Side-chain changes in a minibinder against a DUF721 domain protein

The target is a DUF721 domain-containing protein from Weeksellaceae: MRKKKREFVASELVKTFAQNHQFEDKLFAFEIKDFLQSLPRSGLQGEIERISIREGSLLLKLRSPLLRHELRMRKSQYLGILQEKYGKEKIAELLIF

The starting binder has 89 residues: NEEIEALKRRIRELRESIAELLGAGAEYYQQFIEALRILIKVGASKETIRELVNNYLKGLKKLIKLVAKKAEQLAEAIEELAEAIEEAQ

Structure prediction before any mutation:
Amino acid sequence: MRKKKREFVASELVKTFAQNHQFEDKLFAFEIKDFLQSLPRSGLQGEIERISIREGSLLLKLRSPLLRHELRMRKSQYLGILQEKYGKEKIAELLIF
Amino acid sequence: NEEIEALKRRIRELRESIAELLGAGAEYYQQFIEALRILIKVGASKETIRELVNNYLKGLKKLIKLVAKKAEQLAEAIEELAEAIEEAQ
């Protein structure tokens, strides 16, 4: 492989590694979990079973059916809080399970 | 005792979070090592290798901060559990 072609392939590999969205999304999800659990009177401490990010959507699985219902009723409020903190481009949607 | 059970649940959640973060870290490390092996094999420039290493170190530093934060929270929760058990006796 000629030097110029090898360096192009190497540079593309580094770009692919730097764009590791899976790893970054996992870290971001844990930061968001801490933030949500820190909110006064949210009732979320210990209640978030799973949190993940998929293509700008924050997926939140809750342990309690009652809390799940209450958060769905306040979905716009929580999405607004998240978007104010992190930006609409980072969190476009909130999905509660 | 409701407080004790809530603390046990909190501790389990923290342990699971740490395990998930460490698992993500192991995958990230494997991706880095494989990329590095390829760069060395093809004779990539020192600049390109340095760029890969710097990108990896940025992600590693973020991971370490999150794990350390969770570990501190875990230690605090264990102390609270111990106190709650003593008060229940």

The site lies mostly along helical parts of the target. It runs from R6 and E7, through a nonpolar stretch of A10, L13, V14 and F17, to F23, L27 and F30, which sit among the charged E24, K26, K33 and D34. The binder covers it with two helices joined by a short loop.

All structures and outcomes here are computed predictions, and none has been tested by experiment. Each design alters the current lead, meaning the best binder so far, and is compared with it. Changes are always in the binder and carry forward only when they improve on the current lead.

The first design makes the change A44K in the loop, where alanine only grazes target E7 and A10. A44K is predicted to weaken binding. The lysine rests against target A10, but binder S45 loses its backbone hydrogen bond to target E7, and binder A35 and L39 come away from target L13. A long side chain here probably disturbs how the loop sits.

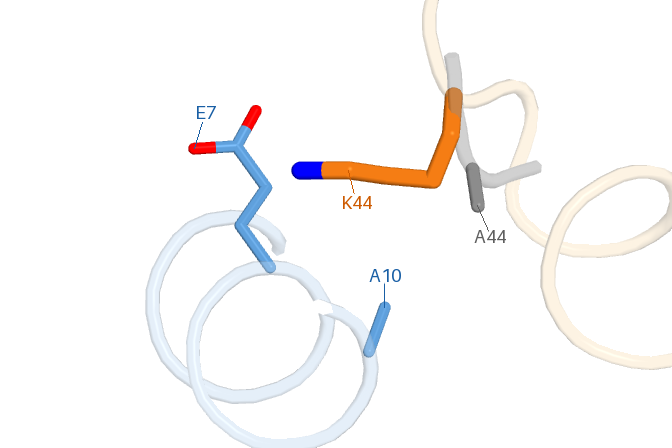
A44K near target E7 and A10, with the old side chain in gray, the new one in orange and target residues in blue. The close-ups each come from a single predicted structure, whose polar contacts are dashed; only those that persist from model to model count as bonds in the text.

In L21Q + F32V + E51D, the old L21 and F32 of helix 1 lie against target F30 and F17 respectively, and E51 of helix 2 meets target V14. The binder's modelled grip is greatly loosened. Q21 still reaches target F30, but the shorter V32 and D51 have no lasting partner, and the salt bridge from binder E13 to target K33 disappears. Uncovering target F17 is a plausible cause, though the three effects cannot be separated.

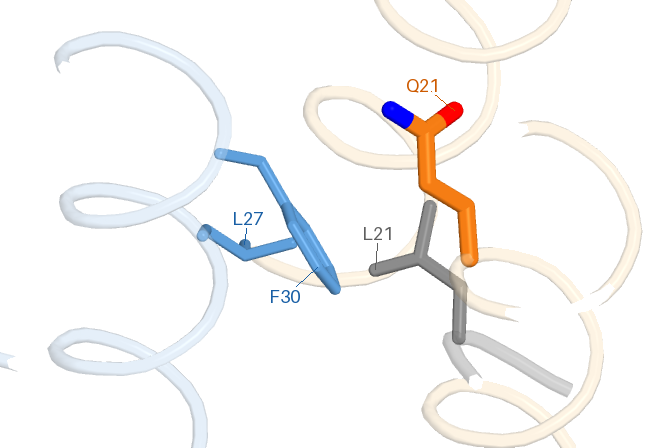
L21Q beside target L27 and F30.

G59I replaces a glycine in helix 2 that hardly reaches target F23 and L27. Once it is introduced, the binder is predicted to bind more tightly, and this design becomes the current lead. The isoleucine settles against target F23 and E24. Binder L63 also gains contact with target F23, and binder E20 forms a salt bridge with target K26. Added packing may explain the gain, as may replacing a flexible glycine within a helix.

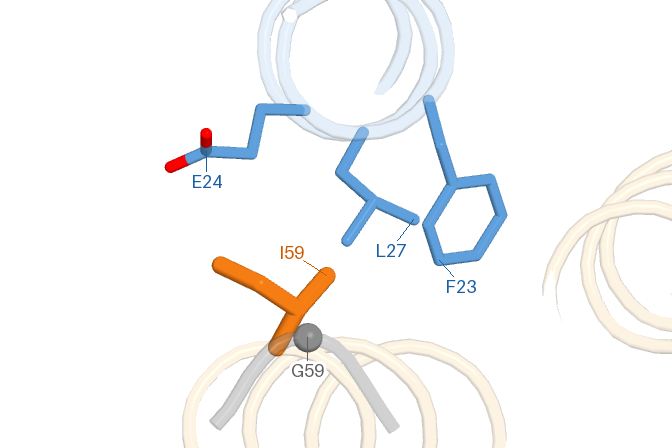
G59I with target F23, E24 and L27.

I38E + I59G + L63S acts on both helices. Binder I38 touches target L13, I59 touches target F23 and E24, and L63 touches target F23 and L27. The binder bearing these changes is expected to stick about as well as the current lead. E38 keeps the contact with target L13, while G59 and S63 only skim the surface. New polar links, from binder R9 to target E47 and from binder E13 to target Q37 and I48, may offset the lost packing. Isoleucine at 59 is evidently not needed in every setting.

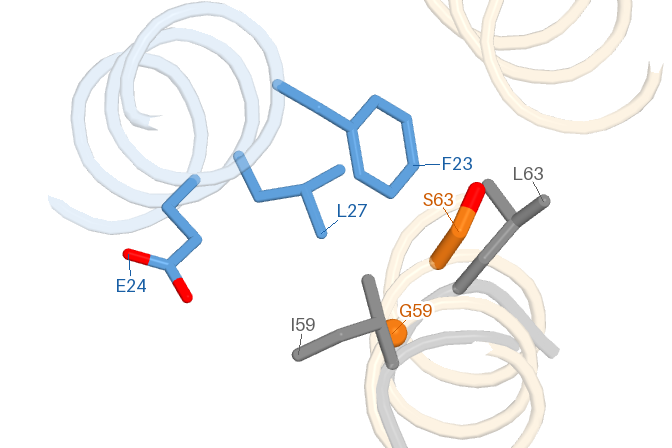
I59G + L63S facing target F23, E24 and L27.

R10P falls early in helix 1, where arginine just brushes target Q45. It leaves predicted binding essentially unchanged. The proline makes no persistent contact with the target. Proline usually strains a helix, so the tolerance is surprising, although the arginine has little contact to lose.

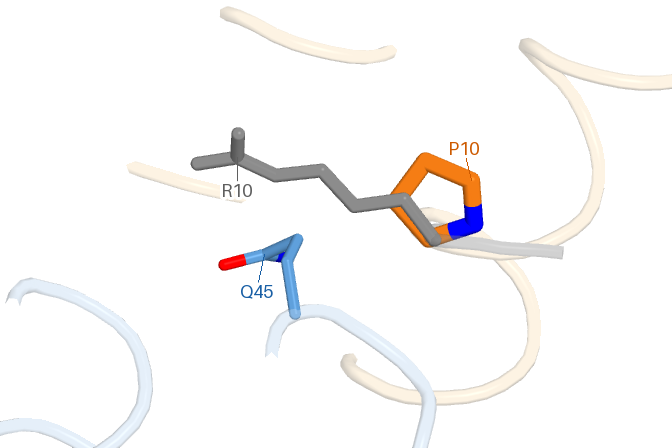
R10P near target Q45.

A44I returns to the loop alanine at the fringe of target E7 and A10. The binder's computed grip is loosened. Isoleucine scarcely meets target A10, and despite some new packing elsewhere, binder S45 again loses its backbone hydrogen bond to target E7. A charged and a nonpolar replacement have now done similar harm, which suggests that size is the difficulty.

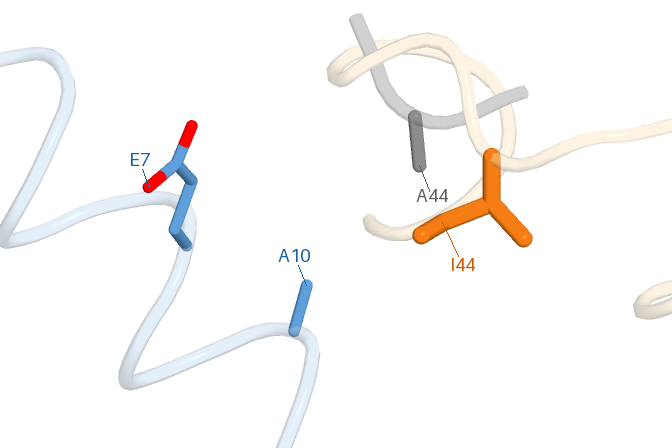
A44I beside target E7 and A10.

F32D replaces the helix 1 ring that lies against target F17. With this change, the design is predicted to be a far weaker binder. Aspartate finds no stable partner, and binder Y56 also loses target F17, while contacts with target L13 and V14 thin out. A short, charged side chain is costly to bury against an aromatic ring. This single change supports the idea that losing F32 also hurts the earlier design containing F32V.

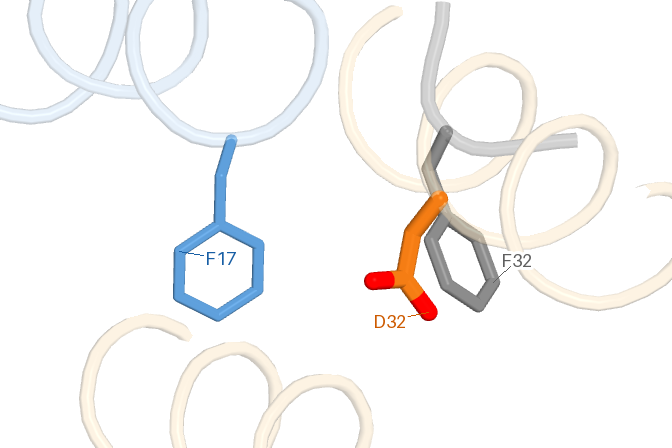
F32D opposite target F17.

S45N alters the loop serine that hydrogen bonds to target E7, partly through the backbone. In the prediction, this binder holds on about as well as the current lead. Asparagine preserves the hydrogen bonding and also leans on target E7, so another small polar residue seems able to do the same job.

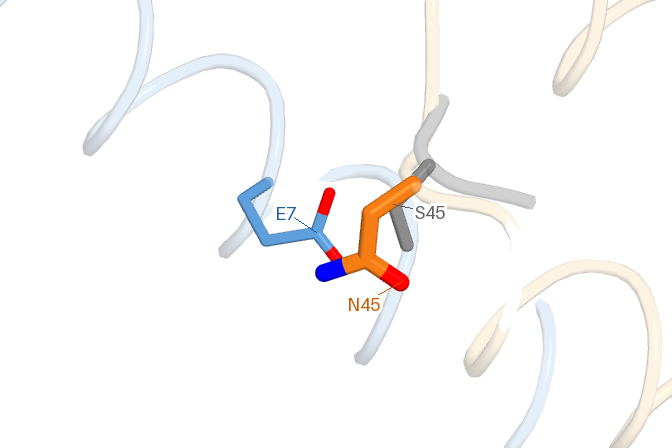
S45N with target E7.

A24I + L39A + V42L lies along helix 1. Binder A24 touches target F23 and K26, L39 spans target A10, L13 and V14, and V42 makes a backbone hydrogen bond to target R6. The combination weakens predicted binding. I24 keeps the same partners and L42 adds packing against target R6, V9 and A10, but A39 retains only a faint contact with target L13. Removing the leucine that fills this patch is the likeliest cost, though it is not tested alone.

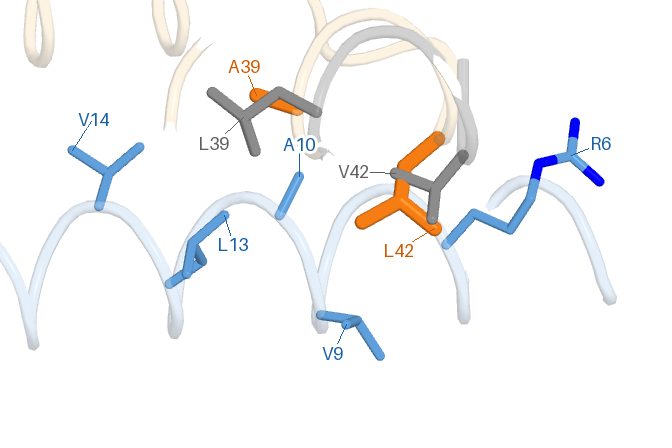
V42L + L39A along target R6, V9, A10, L13 and V14.

In I38E + V42L + N55I, the old I38 rests on target L13, V42 has its backbone bond to target R6, and N55 in helix 2 meets target F17. Once these changes are made, the binder is predicted to be tighter, and all three pass into the current lead. E38 stays on target L13, L42 keeps the bond and adds target V9 and A10, and I55 covers target F17 and A18. Broader nonpolar coverage probably helps, but no single change can be given the credit.

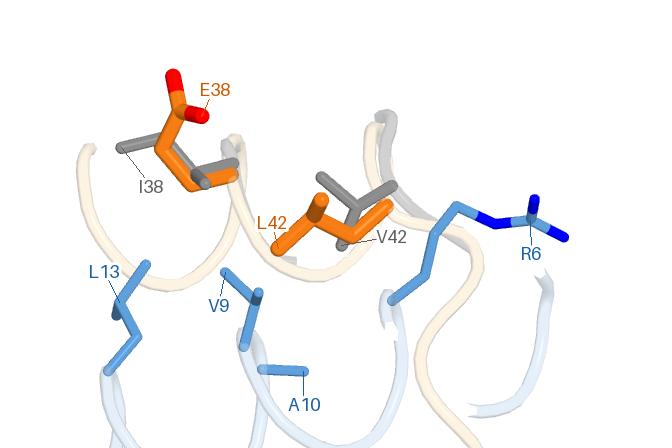
V42L + I38E with target R6, V9, A10 and L13.

T48E sits near the start of helix 2, where threonine hydrogen bonds to target E7 and touches target A10. The binder bearing it is expected to stick less well than the current lead. Glutamate makes only glancing contacts, and the hydrogen bonds from binder L42 to target R6 and from binder S45 to target E7 vanish too. Placing a negative charge beside target E7 likely unsettles this whole end of the interface.

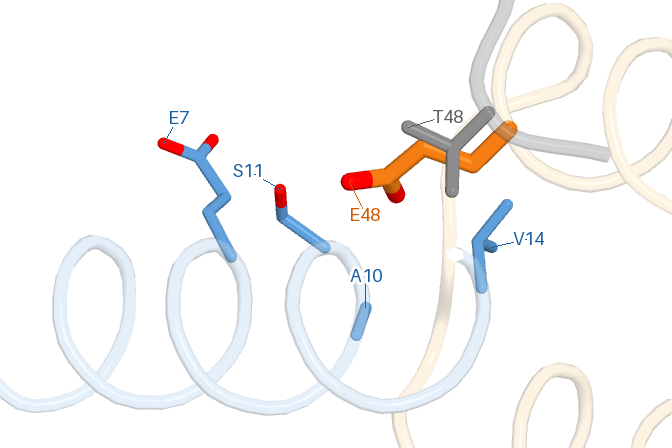
T48E near target E7, A10, S11 and V14.

I59Q exchanges the helix 2 isoleucine that contacts target F23 and E24. It leaves modelled binding about where it was. Glutamine reaches the same residues, while binder K69 gains a salt bridge to target D34 and binder K62 loses one to target E24. The position apparently does not require a strictly nonpolar side chain.

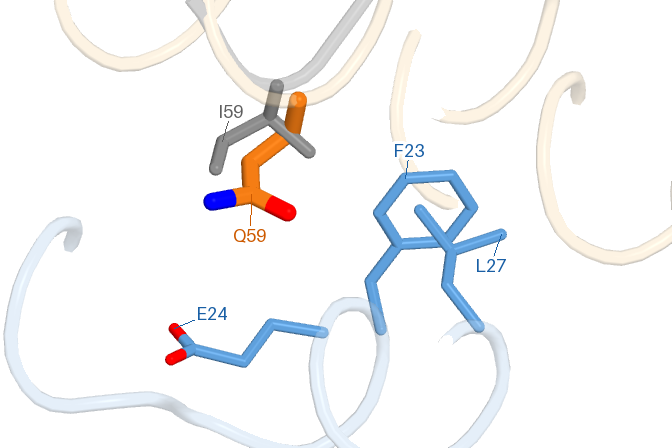
I59Q beside target F23, E24 and L27.

The next design is E13Y + I55G + Y56I. In helix 1, E13 forms a salt bridge with target K33. In helix 2, I55 and Y56 both lie on target F17, with I55 also on target A18. The predicted grip is loosened by a large margin. Y13 hydrogen bonds to target D34 and Q37, but neither G55 nor I56 stays in contact with the target. Stripping cover from target F17 again accompanies a severe drop, though the lost salt bridge and a glycine within the helix may contribute.

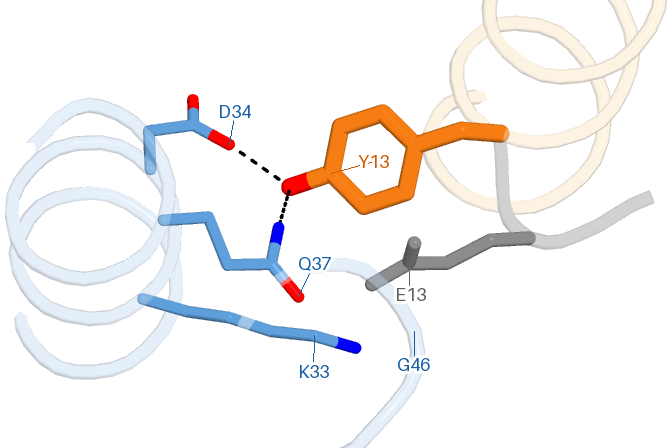
E13Y among target K33, D34, Q37 and G46.

L66I swaps a helix 2 leucine, resting on target L27, for its isomer. The resulting binder is predicted to be neither clearly tighter nor weaker. Isoleucine keeps target L27 and also reaches target E31. Similar nonpolar bulk seems sufficient, whichever way it branches.

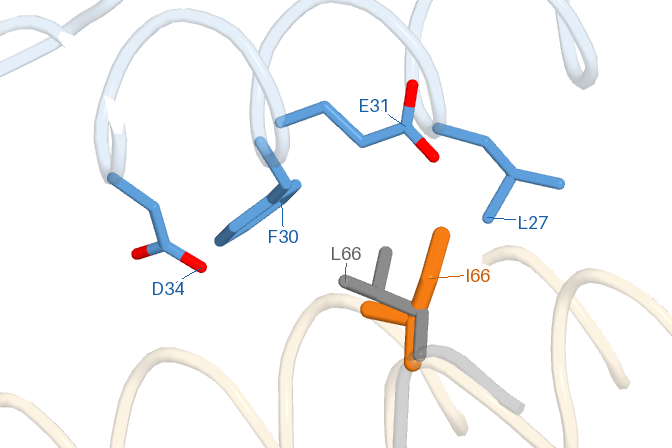
L66I with target L27, F30, E31 and D34.

L63Y, a turn earlier in the same helix, replaces a leucine lying against target F23 and L27. This binder is computed to stick about as well as the current lead. Tyrosine keeps both partners, while other contacts shift, some gained and some lost. There appears to be room for a ring here but no net reward.

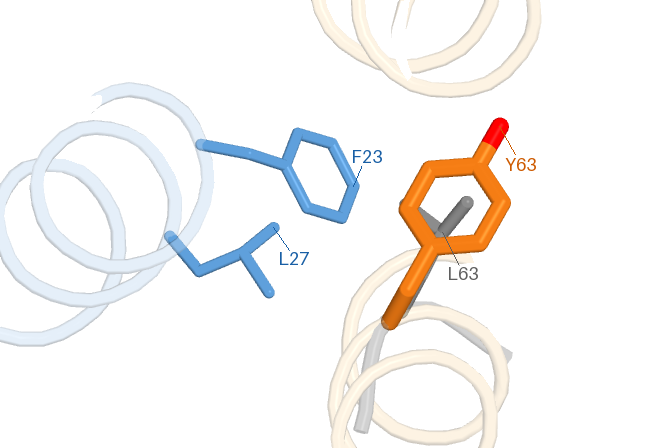
L63Y against target F23 and L27.

E38V changes the helix 1 glutamate that touches target L13. It makes no clear difference to predicted binding. Valine meets the same target leucine, as isoleucine does in earlier designs. The contact probably needs only a few side-chain carbons, which even glutamate supplies.

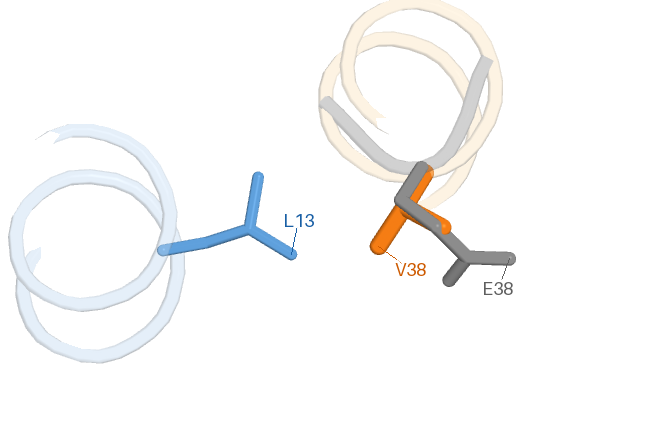
E38V next to target L13.

K70F alters a helix 2 lysine that lies along target F30 and forms a salt bridge with target D34. The binder's modelled grip is tightened, and the change joins the current lead. Phenylalanine gives up the salt bridge but presses against both residues. Elsewhere, binder R9 pairs with target E47, while also approaching the like-charged target R63. A ring against target F30 may be worth more than a charge pair that competes with water, although the shifts elsewhere could contribute.

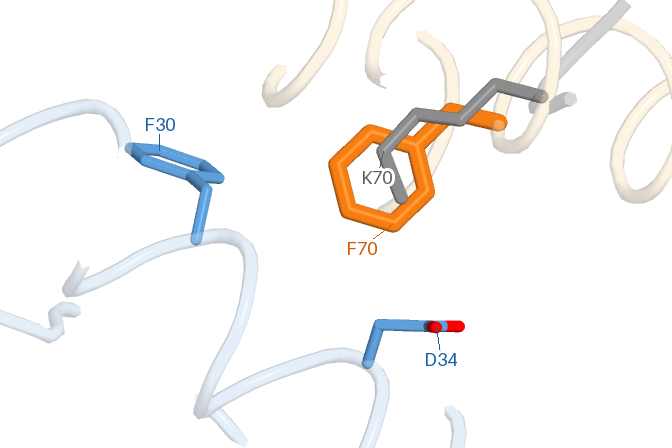
K70F beside target F30 and D34.

E20Q removes the charge from a helix 1 glutamate that pairs with target K26 and rests on target F30. Once it is introduced, expected affinity stays about the same. Glutamine loses the salt bridge and retains the packing, suggesting that this charge pair adds little.

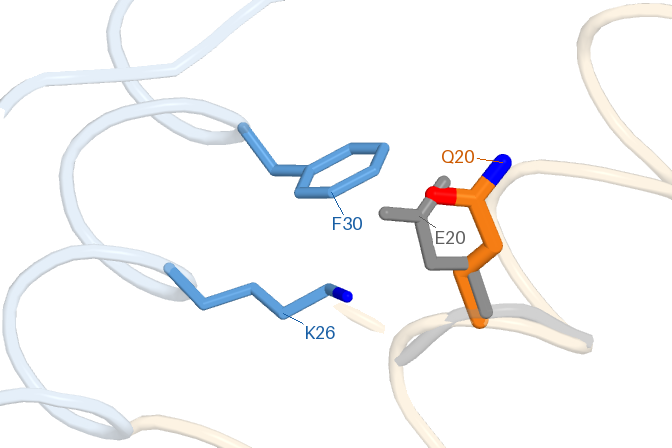
E20Q with target K26 and F30.

L42M + L52V + I59M exchanges three nonpolar residues. Binder L42 bonds to target R6 and touches target V9 and A10, L52 in helix 2 covers target V14 and F17, and I59 meets target F23 and E24. The binder bearing them is predicted to hold about as well as the current lead. Each replacement keeps its packing partners, though M42 lacks the backbone bond to target R6. Preserved nonpolar coverage is the likely reason.

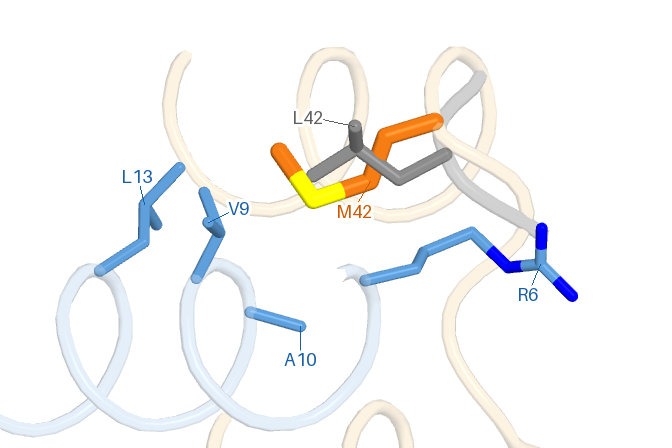
L42M near target R6, V9, A10 and L13.

The best design overall carries I38E + V42L + N55I + G59I + K70F. It is predicted to bind far better than the start, and its interface is modelled with confidence.

Its sequence is: NEEIEALKRRIRELRESIAELLGAGAEYYQQFIEALRELIKLGASKETIRELVNIYLKILKKLIKLVAKFAEQLAEAIEELAEAIEEAQ

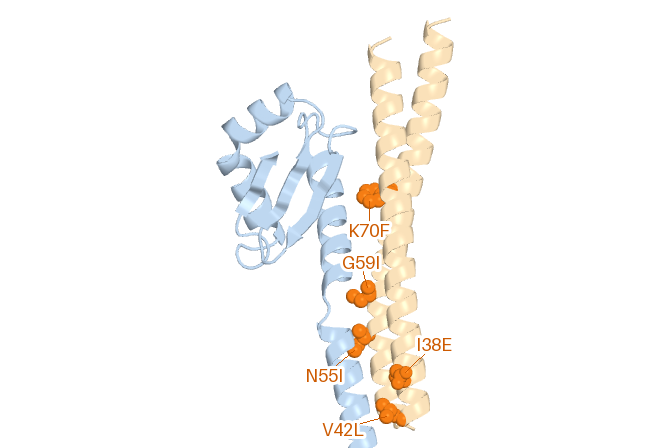
The whole final complex, with the target in pale blue, the binder in pale orange and side chains that differ from the start as orange spheres.

The predictions favor a binder that covers the target's nonpolar strip from V9 to F30. Target F17 appears central, since every large drop involves losing contact with it. On the binder, this calls for an aromatic ring at 32, supported by bulky residues such as I55 and Y56. Leucines at 39 and 42 suit the patch around target A10, although the evidence for 39, 42, 55 and 56 comes from combined changes. Phenylalanine is favored at 70, against target F30. At 59, isoleucine improves on glycine as a single change and glutamine serves about as well, while methionine and even glycine are tolerated alongside other changes.

At the loop end, the predictions favor a small residue at binder position 44 and neutral hydrogen-bonding side chains at 45 and 48, facing target E7. Binder positions 20, 38, 63 and 66 allow some variety. The things to avoid are bulk at 44, a negative charge at 48, and small or charged replacements for the residues that enclose target F17.